The target is a type II toxin-antitoxin system RelE/ParE family toxin from Chloroflexota.

Target sequence: MTNNPQILSVKFSPEARNDLADIRRYTFDQFGEDQVDAYLSKLAEGIKRVRDMPGIGRRHNEIPNDLLLVKLEQHYLIYQHVDDQIYIVRILFARSNLGRYFE

Starting minibinder sequence: SEYEERLLARAREIFARVAREVGPPAGYTEERFERFRERAIRPYLEMAEPSAEESELELIERELESFARTYLRRVA

Predicted complex (target, then binder):
Amino acid sequence: MTNNPQILSVKFSPEARNDLADIRRYTFDQFGEDQVDAYLSKLAEGIKRVRDMPGIGRRHNEIPNDLLLVKLEQHYLIYQHVDDQIYIVRILFARSNLGRYFE
Amino acid sequence: SEYEERLLARAREIFARVAREVGPPAGYTEERFERFRERAIRPYLEMAEPSAEESELELIERELESFARTYLRRVA
Repeated sequence: MTNNPQILSVKFSPEARNDLADIRRYTFDQFGEDQVDAYLSKLAEGIKRVRDMPGIGRRHNEIPNDLLLVKLEQHYLIYQHVDDQIYIVRILFARSNLGRYFE
Repeated sequence: SEYEERLLARAREIFARVAREVGPPAGYTEERFERFRERAIRPYLEMAEPSAEESELELIERELESFARTYLRRVA
């Protein structure tokens, strides 16, 4: 008997892709290029953890019930896990008012 | 991989074009492209599965162009 570990694909919504681009630009403007590399590597490591263990996210009363939230560094990763895909919906600064983004 | 090679080639084309558009002192050098590439492309290669969809590639290219302008204006 063998366990077949789930190999999940990761896709970004258009909004999440813009969020990532904004984070990169902000980090570059405020802290320079070495910090961009360091911070985005940490986000990438966190997204890999979600891919490997999609259950680490939690529900939150300010986001839709079918979405999960996990804190990665200074940002919340908002995602859903459906079948063999992790769909990243938003990447929002952790001190944001989440309700503004999911009315 | 073929996706990585295509993305890197496209990024170089975009970076070179933006360098010409921004103009001196923001000129193209290999050192500038290598530093830009490391920050612009590596996260996409590490974070998400490759996509051949034209609409997604267009979004990535617009993001690369935007960041190339920011980068070149800052380093010049």

All structures and binding effects here are computed, and would take experiments to confirm.

The first mutant is A40M/E63Q. In the binder's second helix, the Ala40 backbone hydrogen-bonds to target Arg24; in its third, Glu63 lies against target Arg17 and Ala21. The pair is predicted to destabilize the complex severely, leaving no reliable binding mode. Methionine may crowd a close backbone approach, although the two effects are not separated.

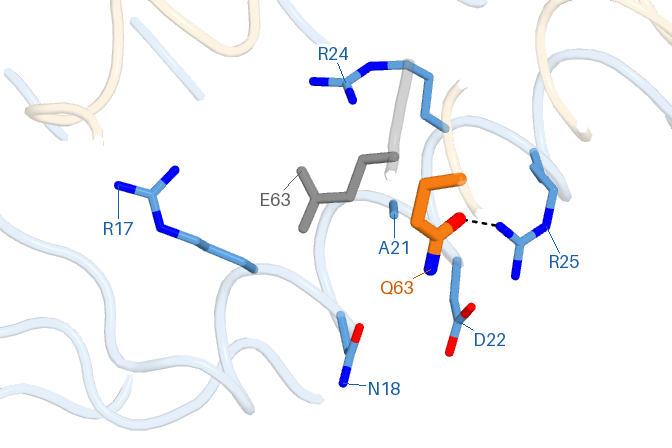
E63Q among target Arg17, Ala21, Arg24 and Arg25, with the old side chain gray, the new one orange and target residues blue. The close-ups each come from a single predicted structure, whose polar contacts are dashed; the discussion ignores those that don't recur across predictions.

R42Y replaces a second-helix arginine that forms a salt bridge with target Asp37 and a hydrogen bond with target Ser41. Predicted binding is much weaker. The mutant cannot be placed with confidence, perhaps because a rigid ring suits this polar patch less well than a flexible side chain.

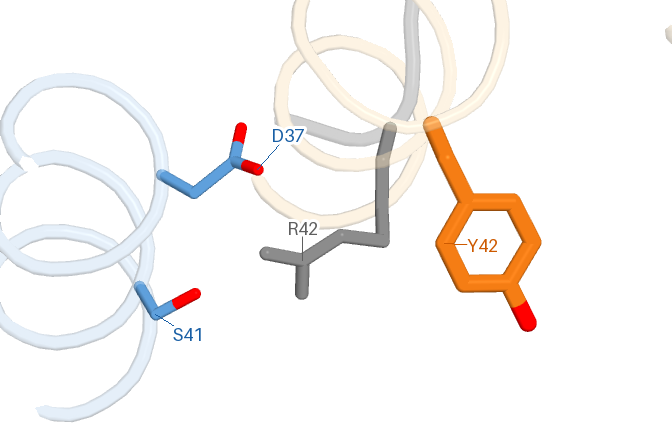
R42Y beside target Asp37 and Ser41.

E56L/Y71E alters both ends of the third helix, where Glu56 pairs with target Arg17, and Tyr71 touches target Phe28 and hydrogen-bonds to target Glu33. This is a far poorer predicted binder, with no settled orientation. Either substitution could be responsible: leucine cannot balance the charge of Arg17, and glutamate trades an aromatic contact for an acid near Glu33.

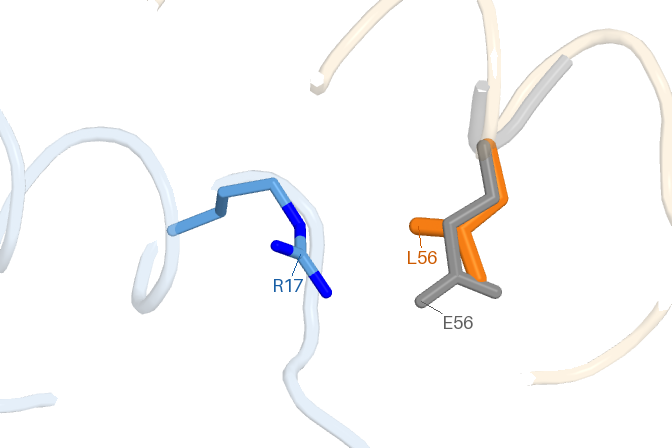
E56L near target Arg17, overlaid on the earlier design's pose.

In R39E/R42M/Y71W, binder Arg39 starts out bridging to target Asp34, resting on Glu33 and Val36, and hydrogen-bonding to the Glu33 backbone. Binder Arg42 meets target Asp37 and Ser41, and binder Tyr71 meets target Phe28 and Glu33. The combination is predicted to be deleterious, and its placement is uncertain. Removing two positive charges and adding a negative one beside an acidic stretch is a plausible cause, though the larger tryptophan may contribute.

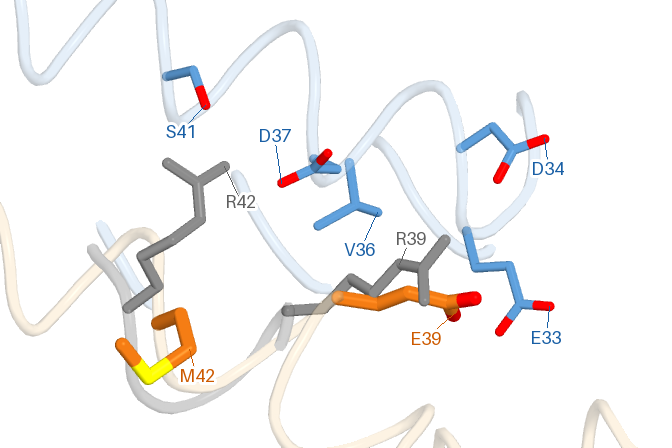
R39E/R42M near target Glu33, Asp34, Val36, Asp37 and Ser41, overlaid on the earlier design's pose.

E49P/I60N changes loop residue Glu49, which touches target Ser9 and makes a backbone-to-backbone hydrogen bond with strand residue Val10, along with binder Ile60, which leans on target Arg17. The substitutions are expected to reduce affinity sharply. No dependable complex emerges. Proline lacks an amide hydrogen and restricts the backbone, so it could disrupt the strand pairing, while asparagine offers less nonpolar surface than isoleucine.

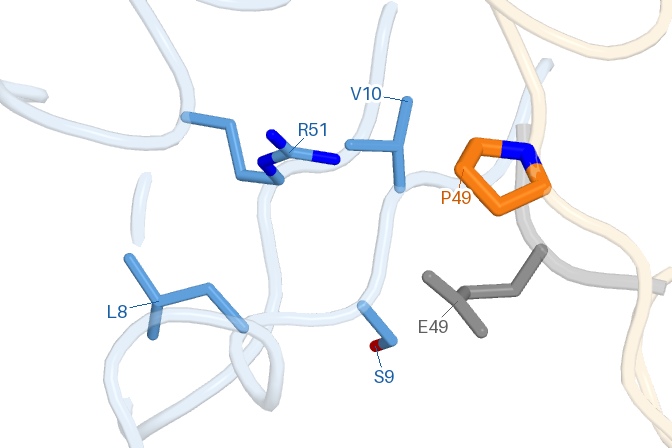
E49P beside target Leu8, Ser9, Val10 and Arg51.

R39Y acts on the binder arginine that reaches target Glu33, Asp34 and Val36. The mutant is predicted to destabilize the complex greatly, and its position is unresolved. Tyrosine could supply packing but no positive charge, which suggests that this acidic patch needs a basic partner.

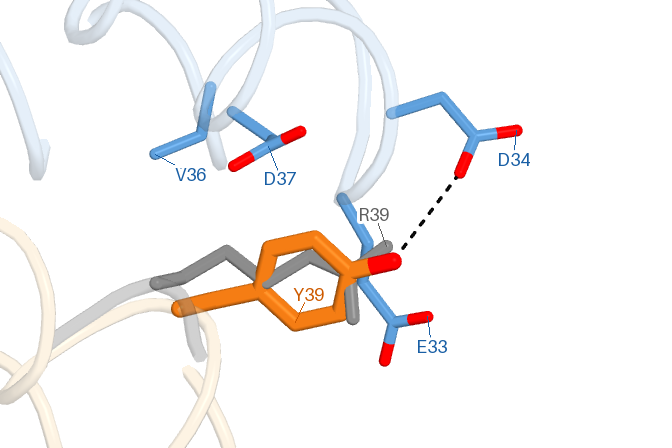
R39Y among target Glu33, Asp34, Val36 and Asp37.

E63R reverses the charge of the binder glutamate lying on target Arg17 and Ala21. Predicted binding is far weaker, with no trustworthy arrangement of the two chains. A long cation probably fits badly on a target helix already bearing Arg17, Arg24 and Arg25.

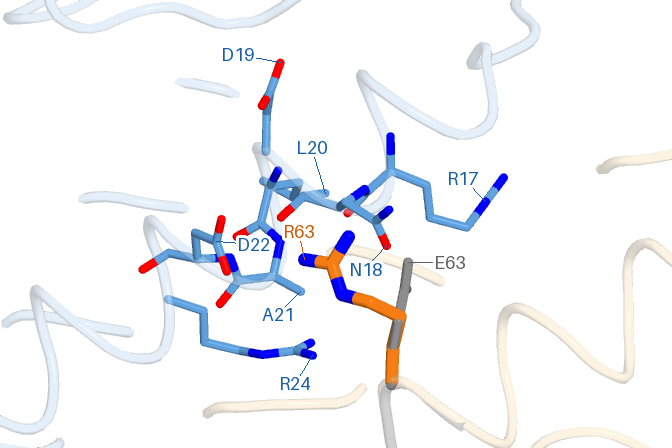
E63R near target Arg17, Ala21 and Arg24, overlaid on the earlier design's pose.

T70L replaces a third-helix threonine that sits against target Phe28. It is predicted to be beneficial, and this mutant becomes the current lead. Leucine keeps the contact, likely covering the ring better while also favoring a helix. Elsewhere, binder Arg42 takes over from Pro43 against target Leu40, and Glu49 gains a backbone hydrogen bond to target Arg17. Binder Arg42 loses its bridge to target Asp37 and Arg39 its bond to the target Glu33 backbone, so neither interaction seems essential.

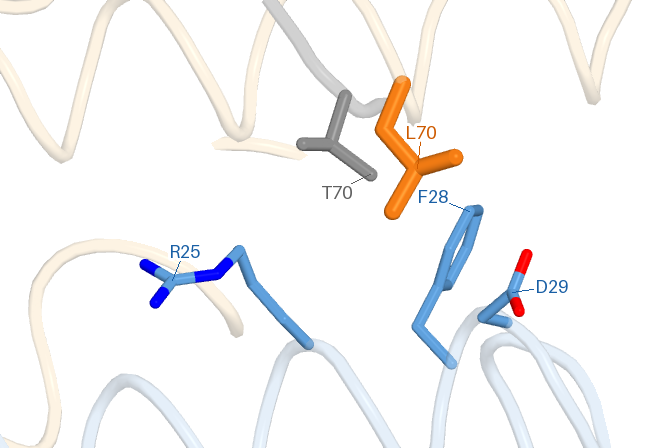
T70L beside target Arg25, Phe28 and Asp29.

R35Q, made on the current lead, neutralizes a second-helix arginine that forms a salt bridge with target Glu33. The result is a much poorer predicted binder, for which no convincing pose is found. Glutamine can still hydrogen-bond, so the charge or reach of arginine is probably what matters.

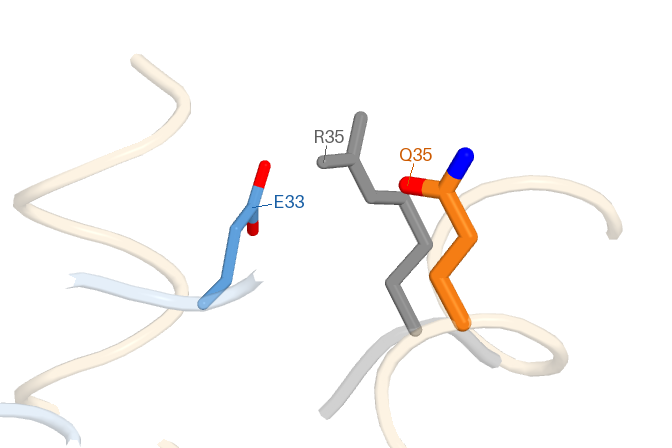
R35Q beside target Glu33.

Y44E/Y71F changes two binder tyrosines. Tyr44, in the second helix, rests on target Arg17, while Tyr71 contacts target Phe28 and hydrogen-bonds to Glu33. Together the substitutions are expected to enhance affinity, and both enter the current lead. Glu44 forms a salt bridge with Arg17, and Phe71 keeps the Phe28 contact without the hydrogen bond. Nearby, binder Arg39 regains the target Glu33 backbone, Pro43 shifts from target Leu20 to Leu40, Met47 picks up target Phe12, and Arg42 leaves target Leu40 and Ser41. The new charge pair is an appealing explanation, but neither substitution is tested alone.

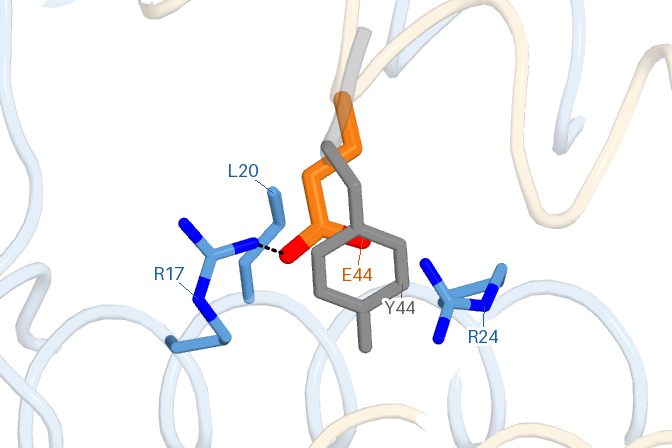
Y44E near target Arg17, Leu20 and Arg24, with the old binder overlaid on the new pose.

E49F puts a ring on the binder loop residue that now touches target Met1 and Ser9 and pairs with the Val10 backbone. It is predicted to be strongly deleterious, and the binding mode becomes unclear. Phenylalanine can make the same backbone bond, so that contact does not explain the result; a bulky, nonpolar group may simply be unsuited to this strand edge.

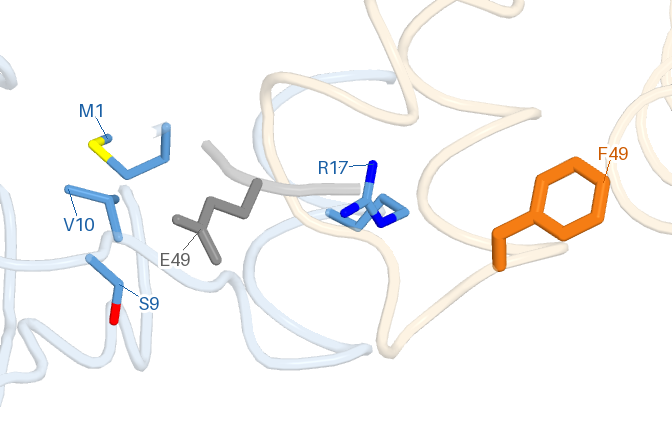
E49F near target Met1, Ser9, Val10 and Arg17, overlaid on the earlier design's pose.

E63Q is now tried alone, in a binder whose Glu63 touches target Ala21 and bridges to Arg25. It is predicted to stabilize the complex and is carried forward. Gln63 gives up the salt bridge but lies along target Arg17 and Ala21, hydrogen-bonding to the Arg17 backbone and to Asn18. Its amide can donate hydrogen bonds as a carboxylate cannot, which may explain the gain. This casts suspicion on A40M in the first mutant, although the background has since changed.

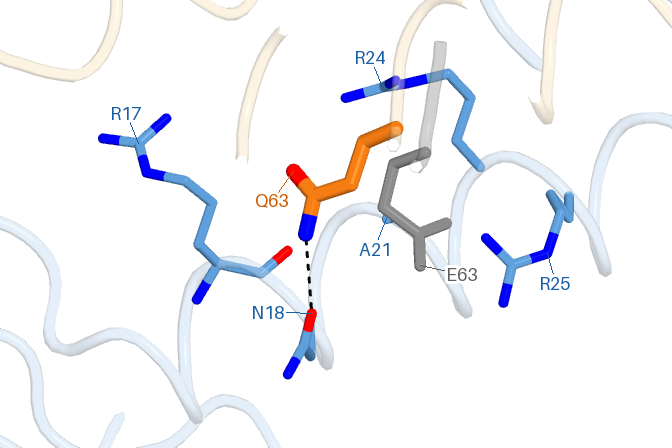
E63Q among target Arg17, Asn18, Ala21, Arg24 and Arg25.

M47W/R74Y involves binder Met47, nestled among target Phe12, Leu20, Leu40, Leu43, Ala44 and Ile47, and binder Arg74, which touches target Phe28 and pairs with Asp29. Predicted binding is much weaker, and no clear docking remains. Tryptophan may be too wide for the hydrophobic pocket, but the loss of the arginine could also matter.

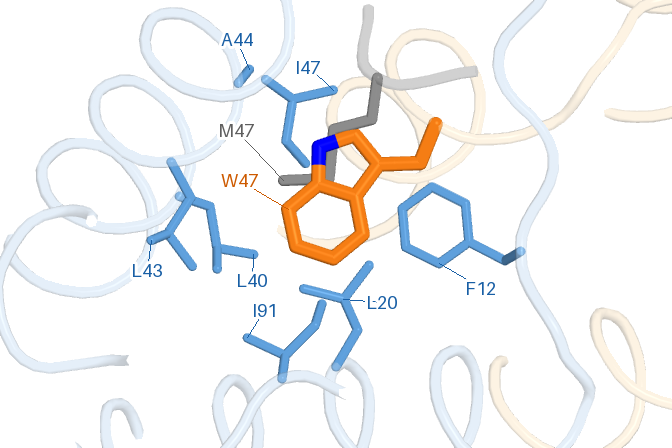
M47W among target Phe12, Leu20, Leu40, Leu43, Ala44 and Ile47, overlaid on the earlier design's pose.

E56D/Q63L/S66E runs along the binder's third helix. Glu56 touches and bridges to target Arg17, Gln63 contacts target Arg17, Asn18 and Ala21, and Ser66 only grazes target Arg25. The mutant is a better predicted binder and takes over as the current lead. Asp56 retains the salt bridge, Leu63 lies on Arg17 and Ala21 without glutamine's hydrogen bonds, and Glu66 forms a new bridge to Arg25. Binder Ala40 also recovers its backbone bond to target Arg24, and Glu44 settles against Arg17. Pairing Arg25 again while placing a nonpolar group over Ala21 may be the advantage, though the credit cannot be divided.

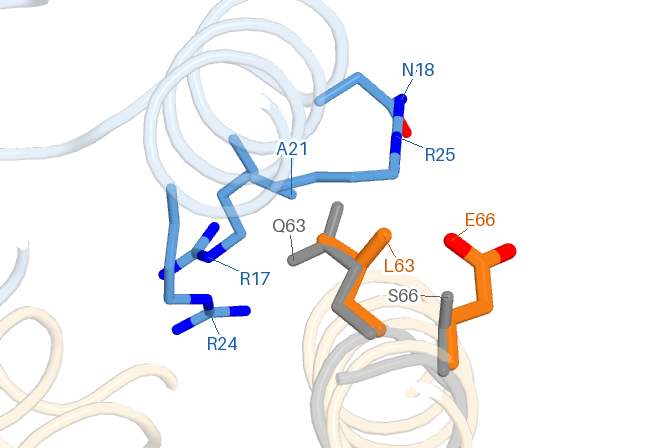
Q63L/S66E among target Arg17, Asn18, Ala21, Arg24 and Arg25.

F67M replaces the third-helix ring that lies against target Arg24 and Phe28. This is expected to reduce affinity substantially, and the model gives no firm placement. Methionine is also hydrophobic, so the site probably depends on a flat, rigid aromatic face.

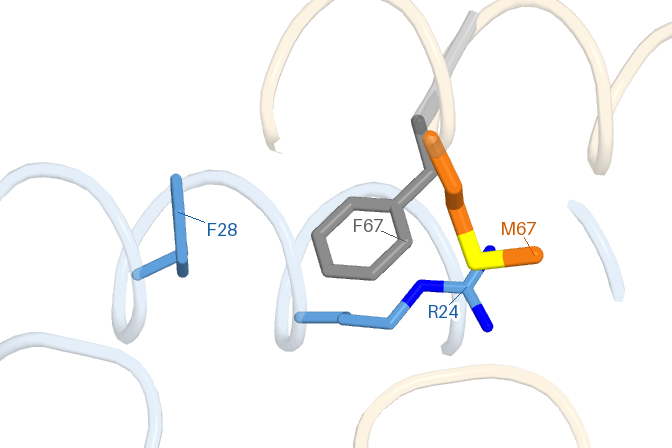
F67M near target Arg24 and Phe28, overlaid on the earlier design's pose.

L63F/R74L changes binder Leu63, on target Arg17 and Ala21, and binder Arg74, which now touches target Phe28 and hydrogen-bonds to its backbone. The pair is predicted to be highly deleterious, leaving the interface ill-defined. Phenylalanine may be too bulky over Ala21, and leucine cannot supply the arginine's hydrogen bond; either could account for the loss.

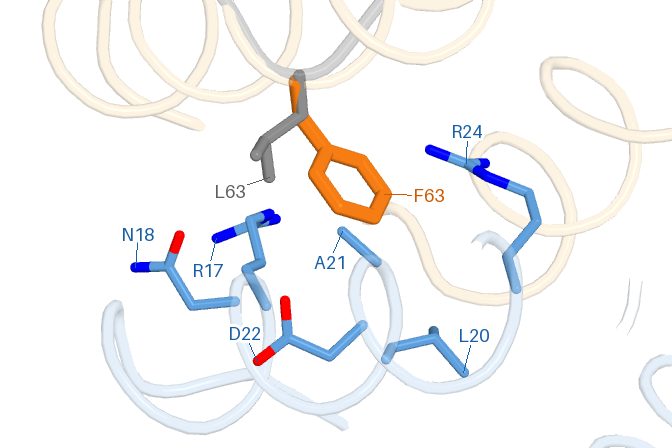
L63F near target Arg17, Asn18, Ala21 and Arg24, overlaid on the earlier design's pose.

The best design overall carries Y44E/E56D/E63L/S66E/T70L/Y71F. It is a far better predicted binder than the starting sequence, with a confidently modelled interface.

Final sequence: SEYEERLLARAREIFARVAREVGPPAGYTEERFERFRERAIRPELEMAEPSAEESDLELIERLLEEFARLFLRRVA

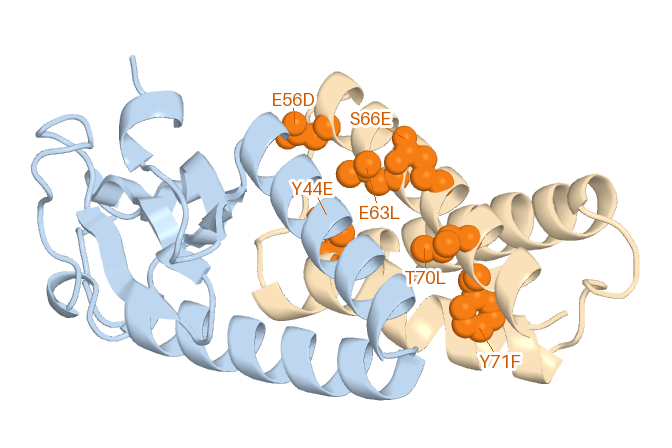
The final complex, with the target pale blue, the binder pale orange and side chains that differ from the start as orange spheres.

The predictions favor a binder that matches two oppositely charged regions of this target. Acids at binder positions 44 and 56 meet target Arg17, and one at 66 meets target Arg25. Arginines at 35 and 39 face target Glu33 and Asp34, and replacing either greatly weakens predicted binding. Keeping Arg42, near target Ser41, is also favored.

Nonpolar contacts complete the modelled interface. Binder Met47 occupies the pocket around target Phe12, Leu40 and Ile47, while binder Phe67, Leu70 and Phe71 gather around target Phe28, with an aromatic ring preferred at 67. Position 63 suits a medium-sized, uncharged side chain such as leucine or glutamine. Binder Ala40 and Glu49 contribute backbone hydrogen bonds to target Arg24 and Val10.

The predictions argue against arginine at binder position 63 and against tyrosine or phenylalanine where tried at 39, 42 and 49. Extra bulk at 40, 47 or 63, proline at 49, and loss of the acid at 56, Ile60 or Arg74 also look unfavorable, although these appear only in combined mutants.